# A minibinder for a Propionibacterium BFN domain

An arginine projects from a strand of this target, a BFN domain-containing protein from Propionibacterium. Arginine offers a binder both hydrogen-bond donors and a long stem to lie against. All structures and effects described here are computed predictions, judged at the interface rather than measured.

Target sequence: MAEVEVVGIRVLEDNDQPVMVLRVVGSTRYLPVWVDTVSAAALMSVVGGELEGPALTFDLFSKLLSRLGDPALSGRITGWDDGVYSAELVVDGEPIAARVSDIAALAFVRGFTITCPDELVAQLGVEAFEEDKDVVEEFKSFLDHVDPDDFEK

The starting design, a 66-residue minibinder: GKYLVDLFPPITKNEEGKLILTSFFIEKDEDEPNPYNSKLYVGQRVISEEEAEEIEKNYPPFYFFR

Structure prediction before any mutation:
Amino acid sequence: MAEVEVVGIRVLEDNDQPVMVLRVVGSTRYLPVWVDTVSAAALMSVVGGELEGPALTFDLFSKLLSRLGDPALSGRITGWDDGVYSAELVVDGEPIAARVSDIAALAFVRGFTITCPDELVAQLGVEAFEEDKDVVEEFKSFLDHVDPDDFEK
Amino acid sequence: GKYLVDLFPPITKNEEGKLILTSFFIEKDEDEPNPYNSKLYVGQRVISEEEAEEIEKNYPPFYFFR
């Protein structure tokens, strides 16, 4: 079992599906999790700390959990099949099937941990490689012509 | 243009006090029938304080979706 945490969301231009990036805590390994645009927006709203839009729903979830007695919470990735993660929110030891993105958003609000099986980290984890400035710029140009000056608000 | 929107700043310090830039890249495989199987590449390099300042000026820490 490895602990994971959200460290980024990559939003690509035009119809490309967002990817949520998890880091394996205490390591240089990362897991990509493809999410839909609504889930990506919700997570960004929650992290941004503004109580509006999708963040209001997660704020309500948090308040409801407090009203129900602050049960013990944890997130658990349980599987991966052809690009799709399976996950559970564990509430006082009882699992509830849920999307990884929703668990991640709730974990950001409530502060609980998310775990992933070591075999999935080994299968799907991406190790960071050492690079230099010239290699990075050529690699970005090769893939999609990414340039910091090309972004929009 | 494609870009990375990080929830946390991509610049950290290592144990030696050096500034480390972490970069995330997505490669699409045109021959892959399932787009959810695209590849993530993660790069890290040591950067100077001058370079870090340039990156932070041009790279917002949070970015709402498109």
């Amino acid at each position: 079992m490895a602990e994971v945490e959200v460290v980024g969301i990559r939003v690509l231009e035009d119809n490309d599906q967002p990817v949520m990036v998890l880091r394996v805590v205490g390591s240089t390994r990362y897991l990509p999790v493809w999410v839909d645009t609504v889930s990506a927006a919700a997570l960004m709203s929650v992290v941004g700390g503004e109580l509006e839009g999708p963040a209001l729903t997660f704020d309500l979830f948090s308040k409801l959990l407090s009203r129900l007695g602050d049960p013990a919470l944890s997130g658990r990735i349980t599987g991966w099949d052809d690009g799709v993660y399976s996950a559970e929110l564990v509430v006082d030891g009882e699992p509830i099937a849920a999307r990884v993105s929703d668990i991640a958003a709730l974990a950001f609000v409530r502060g609980f941990t998310i775990t992933c099986p070591d075999e999935l980290v080994a299968q799907l984890g991406v190790e960071a490689f050492e690079e230099d400035k010239d290699v990075v710029e050529e690699f970005k140009s090769f893939l999609d012509h990414v340039d910091p000056d090309d972004f929009e608000k | 243009g494609k870009y990375l929107v990080d929830l946390f700043p991509p610049i950290t310090k290592n144990e030696e006090g050096k500034l480390i830039l972490t970069s995330f890249f997505i490669e699409k495989d045109e021959d892959e029938p399932n787009p959810y199987n695209s590849k993530l590449y993660v790069g890290q390099r040591v950067i100077s304080e001058e370079e870090a300042e340039e990156i932070e000026k041009n790279y917002p820490p949070f970015y709402f979706f498109r």

The arginine is target R10, initially met by binder L4 and F24. Each round makes substitutions in the current lead, the best binder so far, which stays in place unless a variant outranks it.

## The binder's three strands

Round 1 makes P10→A and S23→E, a pair predicted to rank far above the starting design. On the second strand, S23 only grazed target E131; E23 forms a salt bridge with target K140, despite lying near E131's like charge. A10, on the first strand, brushes target V7, where proline had no steady contact. The pose shifts: binder N34 releases target D82, while the backbones of binder D6 and L7 gain hydrogen bonds to target R10. This rearrangement may matter as much as either side chain. Both substitutions carry forward.

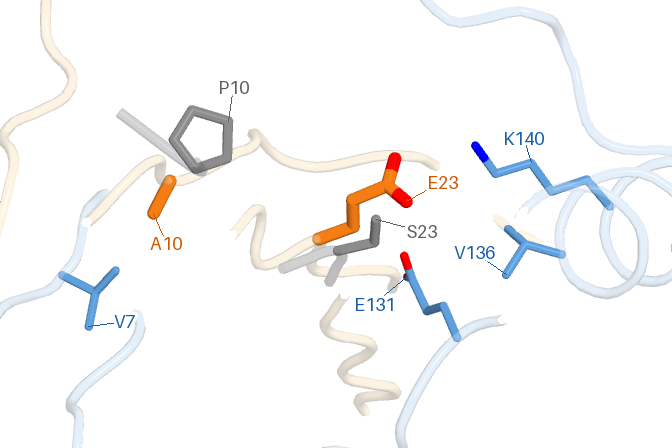
S23→E and P10→A with target V7, E131 and K140; old side chains are gray, new ones orange and target residues blue. Throughout, dashed lines are the polar contacts of just the one model drawn; a bond that most other predictions lack is treated as absent in the text.

In round 2, the F8→R, Y59→F variant is expected to bind far less tightly than the current lead. Binder F8 covered target V7 through R10 and V21, whereas arginine finds no steady partner, and binder L7 loses its backbone bond to target R10. Loop position 59 makes no lasting contact either way, so losing the ring from a largely nonpolar patch is the likelier cause.

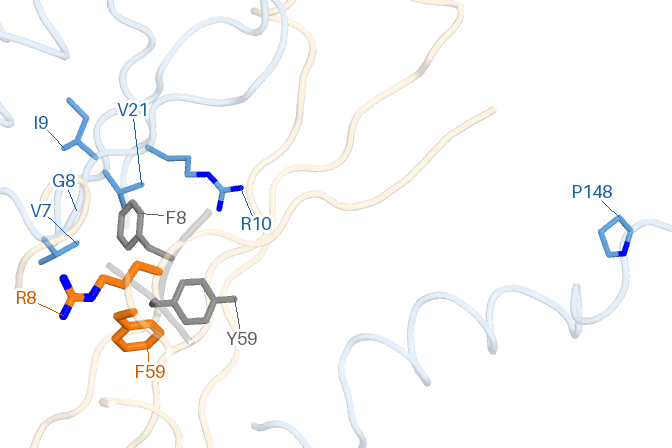
F8→R and Y59→F with target V7, G8, I9, R10 and V21.

Round 3 combines T22→S with Q44→E, and the modelled variant is likely to bind more avidly. Binder T22 rested against target Y30; S22 hydrogen-bonds to it instead. On the third strand, E44 preserves glutamine's hydrogen bond to Y30 and its backbone pairing with target F129 and E131, and adds packing against T28 and Y30. A closer fit around the tyrosine may explain the gain. The pair joins the lead.

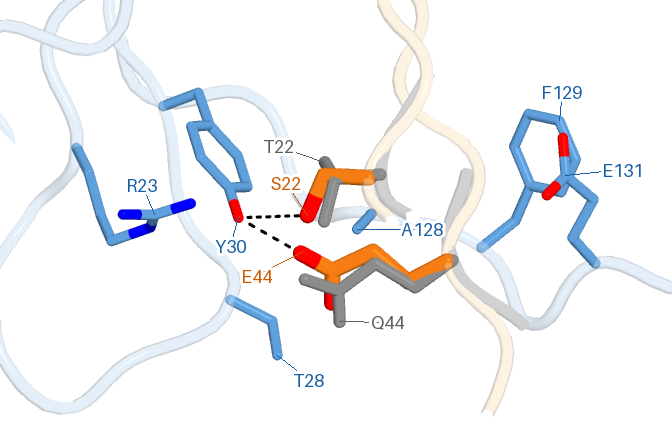
Q44→E and T22→S with target T28, Y30, F129 and E131.

For round 4, T12→S with Y63→Q, the computed verdict is much weaker binding. Binder T12 lay against target R23, and Y63, in the tail loop, against target G8. The variant has no reliable docked arrangement, so neither substitution can be singled out.

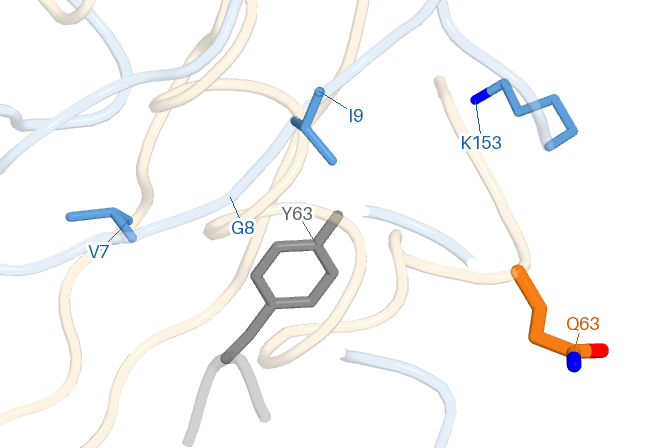
Y63→Q overlaid on the earlier pose, with target V7, G8 and I9.

Round 5 brings F24→W and Y59→N, which the prediction places far below the current lead. Binder F24 sat among target V7, V21 and Y30. Tryptophan leaves Y30 for G8 and R10, and binder L7 loses its backbone bond to R10. With position 59 still making no steady contact, the larger ring probably disturbs the neighboring first strand.

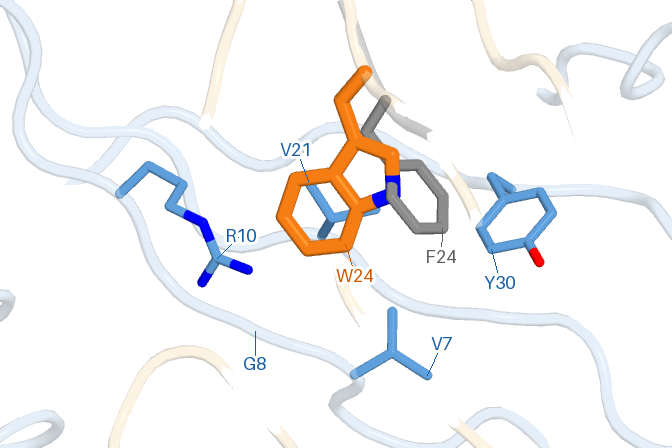
F24→W with target V7, G8, R10, V21 and Y30.

The E44→D, R45→E variant of round 6 should, by prediction, bind far less tightly. No dependable pose emerges. Aspartate shortens the side chain that reached target Y30, while glutamate replaces the arginine that formed a salt bridge with target E131. Lost reach and charge repulsion are both plausible causes.

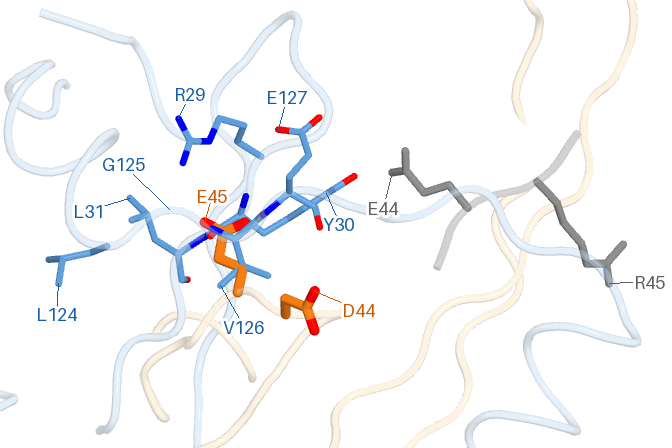
E44→D and R45→E overlaid on the earlier pose, with target R29, Y30 and V126.

Round 7 pairs L7→F with P35→K; modelled binding is likely to be far less avid. Binder L7 fitted against target R10 and V19, and loop residue P35 against target Q17. A rigid ring might crowd the first site, or losing proline might loosen the loop, but without a trustworthy pose these remain guesses.

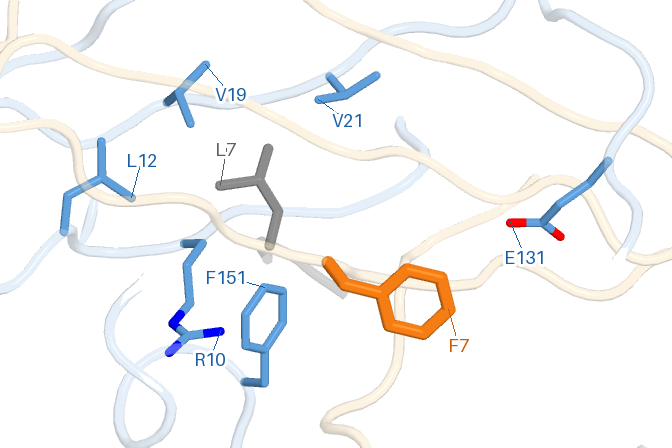
L7→F overlaid on the earlier pose, with target R10, L12, V19 and V21.

## The tail loop and neighboring strands

In round 8, P9→A with Y63→Q, the computed call is improved binding. Binder position 63 moves from target G8 to R10, where the glutamine packs and hydrogen-bonds, as suits an amide beside arginine. Binder F65 takes up G8, and L7 reaches target L12. Position 9 has no steady contact before or after, though removing proline could relax the strand. Both substitutions are kept. Y63→Q also appeared in round 4, so its partner substitution evidently matters.

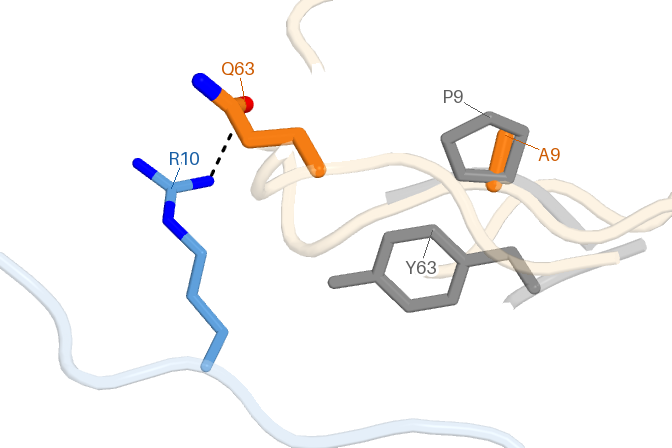
Y63→Q and P9→A with target R10, the old binder overlaid on the new pose.

Round 9 tests F8→W and F65→M, which together rank below the current lead in the prediction. W8 retains target V21 but trades V7, G8 and I9 for R10 and V19. M65 gives up phenylalanine's contacts with target G8 and V47, and binder D6 loses its backbone bond to R10. The surface around target G8 appears less well covered.

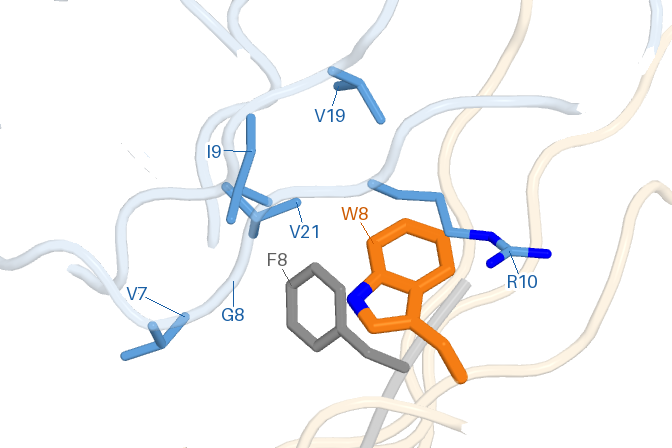
F8→W with target V7 through R10, V19 and V21.

Round 10's S22→W, E27→Y variant is expected to bind far less tightly. Binder S22 hydrogen-bonded to target Y30, while E27 hardly reached target L143. The model cannot place this variant with confidence. Tryptophan may be too bulky for a position that accommodates serine or threonine, though the tyrosine could also contribute.

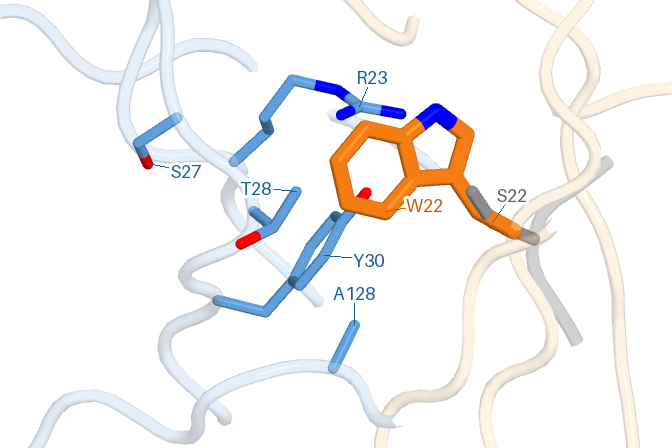
S22→W overlaid on the earlier pose, with target R23, T28 and Y30.

With D6→H and F8→W in round 11, the binder is likely, on computation, to hold less avidly. H6 keeps the bond to target R10, which needs only backbone, and W8 retains the old ring's partners while adding R10. Elsewhere, binder L7 leaves target L12, S22 loses its bond to target Y30, and Q63 stops packing against R10. Both W8 variants fall short, suggesting that the extra bulk unsettles neighboring contacts.

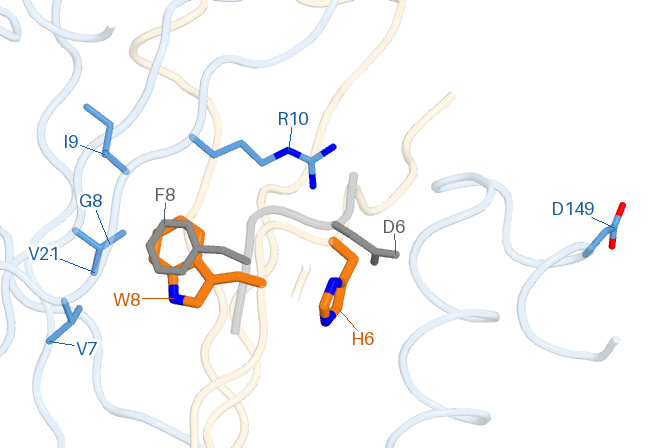
F8→W and D6→H with target V7, G8, I9, R10 and V21.

For E23→K and L40→E in round 12, the predicted result is greatly weakened binding. No credible pose is found. K23 would remove the like-charge pairing with target E131, but E40 puts a carboxylate where leucine nestled among target V21, P32 and V126. Burying that charge is probably costly.

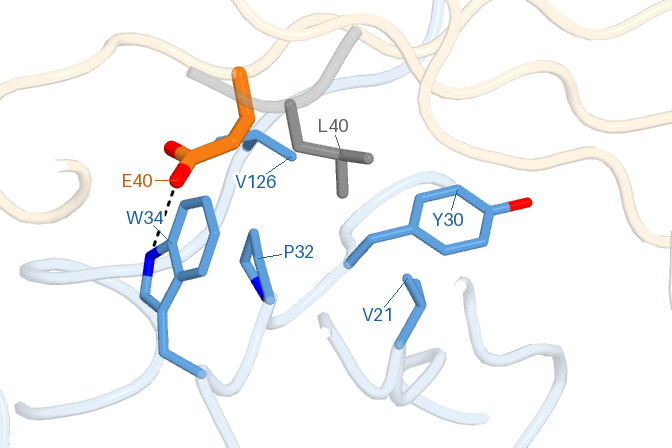
L40→E with target V21, P32 and V126.

Round 13 introduces K2→N and F65→I, and the calculation places the variant far below the current lead. Binder K2 paired its backbone with target D144; N2 merely skims L143 and V146. I65 loses target G8 and V47, and binder D6 again loses its bond to R10. Both ends of the binder seem to loosen.

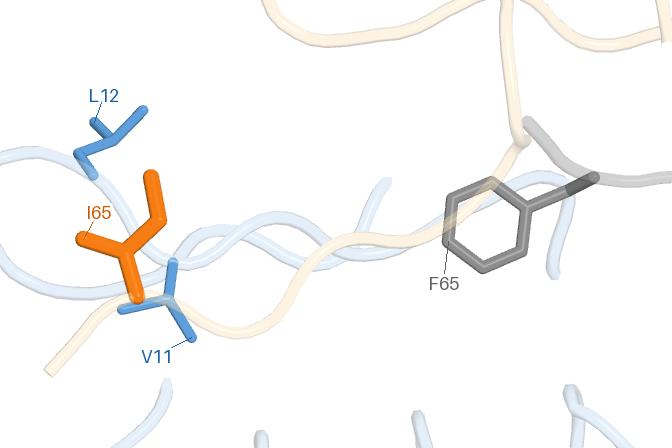
F65→I with target V11 and L12, the old binder overlaid on the new pose.

## The third strand and flanking loops

In round 14, the G43→H, F62→L variant is expected to bind about as well as the current lead. Binder G43 scarcely met target F129 and E131; histidine packs against both, plus E130 and V136, and hydrogen-bonds to E131's backbone. L62 exchanges a glancing contact with target R10 for packing on M44. However, binder S22 loses its bond to target Y30, and binder R45 nears the like-charged target K133. Gains and losses apparently cancel, and neither substitution is kept.

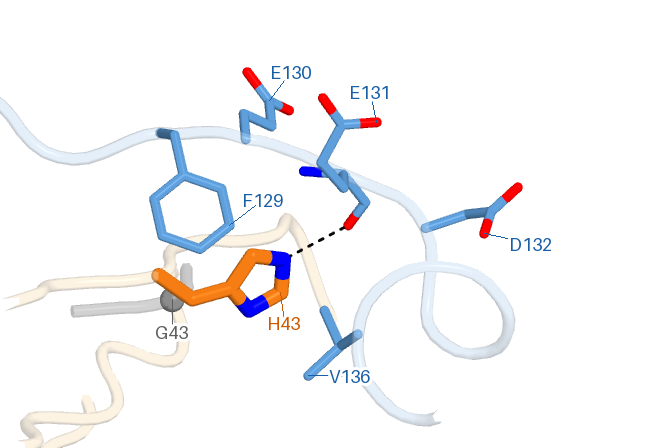
G43→H with target F129, E130, E131 and V136.

Round 15 joins E27→W to L40→V, with far less avid binding the likely result in the model. W27 packs against target L143 and P148, where glutamate made little contact. The shorter V40 keeps target P32 but loses V21 and V126, and binder D6's bond to R10 disappears. As in round 12, leucine's nonpolar reach seems hard to replace.

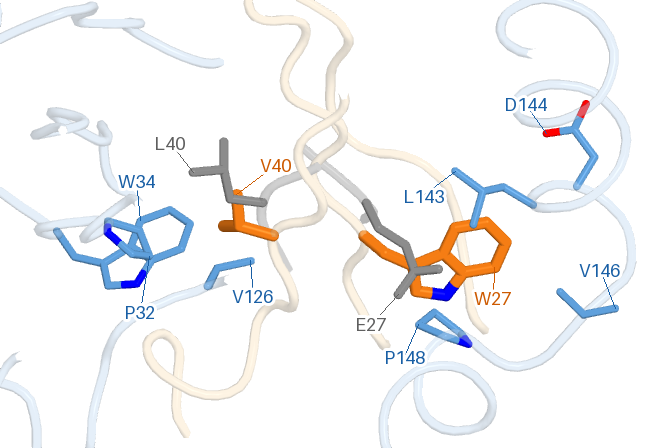
L40→V and E27→W with target P32, V126, L143 and P148.

For round 16, K28→R with F65→L, the computed call is weaker binding. Binder R28 preserves lysine's salt bridge with target D16 and adds packing there. L65 touches target V7 instead of G8 and V47. Methionine, isoleucine and leucine all miss those partners, suggesting a preference for a flat ring, although each came with another substitution.

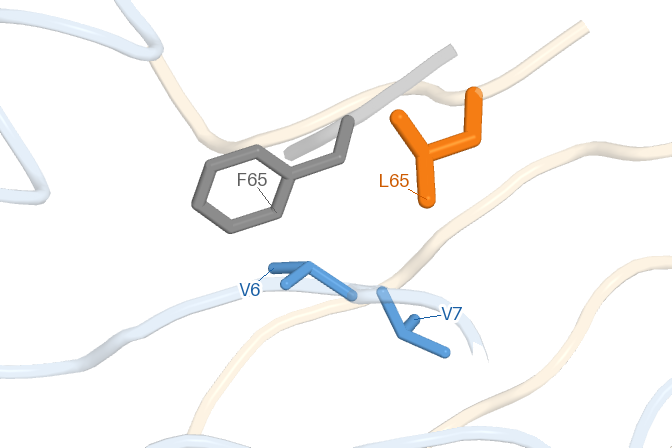
F65→L with target V6 and V7, the old binder overlaid on the new pose.

Round 17 makes S38→L and V42→F, a combination predicted to rank far below the current lead. Binder S38 lightly touched target W34, while V42 fitted against target Y30 and A128 and paired its backbone with F129. The variant's placement is uncertain, but a ring at position 42 could plausibly obstruct that pairing.

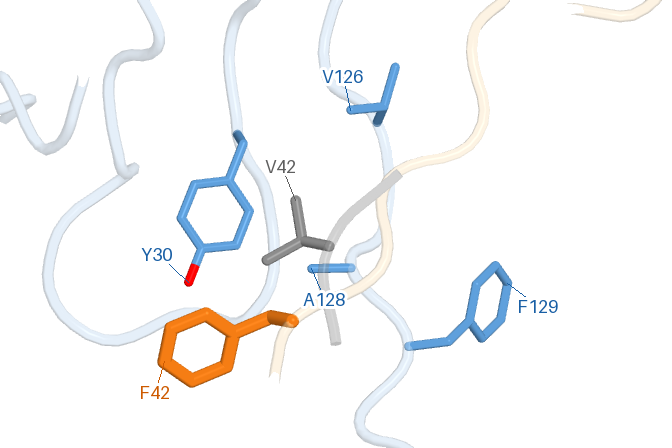
V42→F with target Y30, V126, A128 and F129.

The P35→Y, Y36→W variant of round 18 should bind more tightly, according to the model. Binder Y35 keeps proline's contact with target Q17 and adds W34. W36 retains target W34 and G83 and extends to W80 and D82. This loop appears to have room for broad rings beside the target's tryptophans. Both substitutions enter the lead.

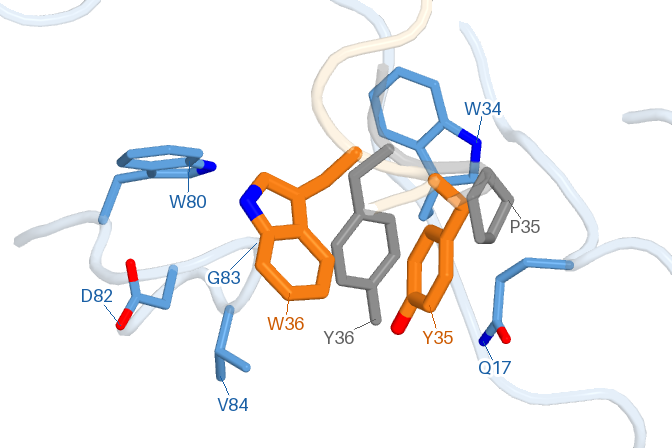
Y36→W and P35→Y with target Q17, W34, W80, D82 and G83.

## The whole interface

The best design carries P9→A, P10→A, T22→S, S23→E, P35→Y, Y36→W, Q44→E and Y63→Q. It is predicted to rank far above the start, with a confidently modelled interface, although round 1's salt bridge to target K140 does not persist.

Final sequence: GKYLVDLFAAITKNEEGKLILSEFFIEKDEDEPNYWNSKLYVGERVISEEEAEEIEKNYPPFQFFR

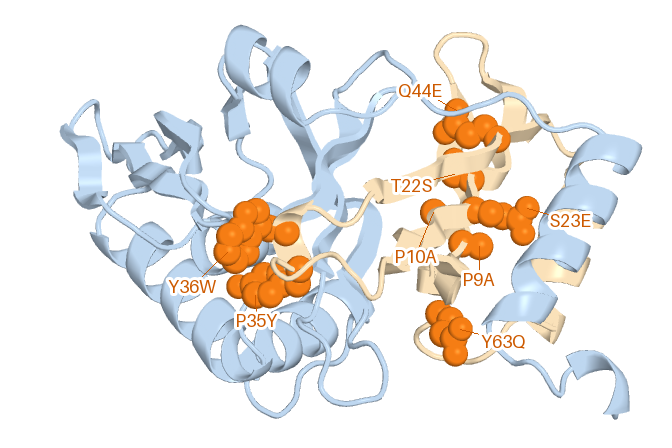
The final complex, with the target pale blue, the binder pale orange and side chains that differ from the start as orange spheres.

## What this target wants

Because substitutions came in pairs, individual preferences are inferences. The predictions favor a first strand whose backbone hydrogen-bonds to target R10 at binder positions 6 and 7. Around it, they favor leucine at 7, phenylalanine at 8 and 24 over target V7 and V21, and phenylalanine at 65 against target G8 and V47.

On the third strand, they favor binder L40 in its nonpolar pocket, compact V42 and longer E44 pairing with the backbone at target F129 and E131, and positive R45 beside E131. A small residue suits binder position 22 near target Y30, and lysine at 28 complements target D16. Large aromatics suit binder positions 35 and 36, around target W34 and W80.

The predictions disfavor charge at binder positions 8 and 40, shortening at 40, extra bulk at 7, 8, 22, 24 and 42, aliphatic replacements at 65, and changes that pull the first strand's backbone away from target R10.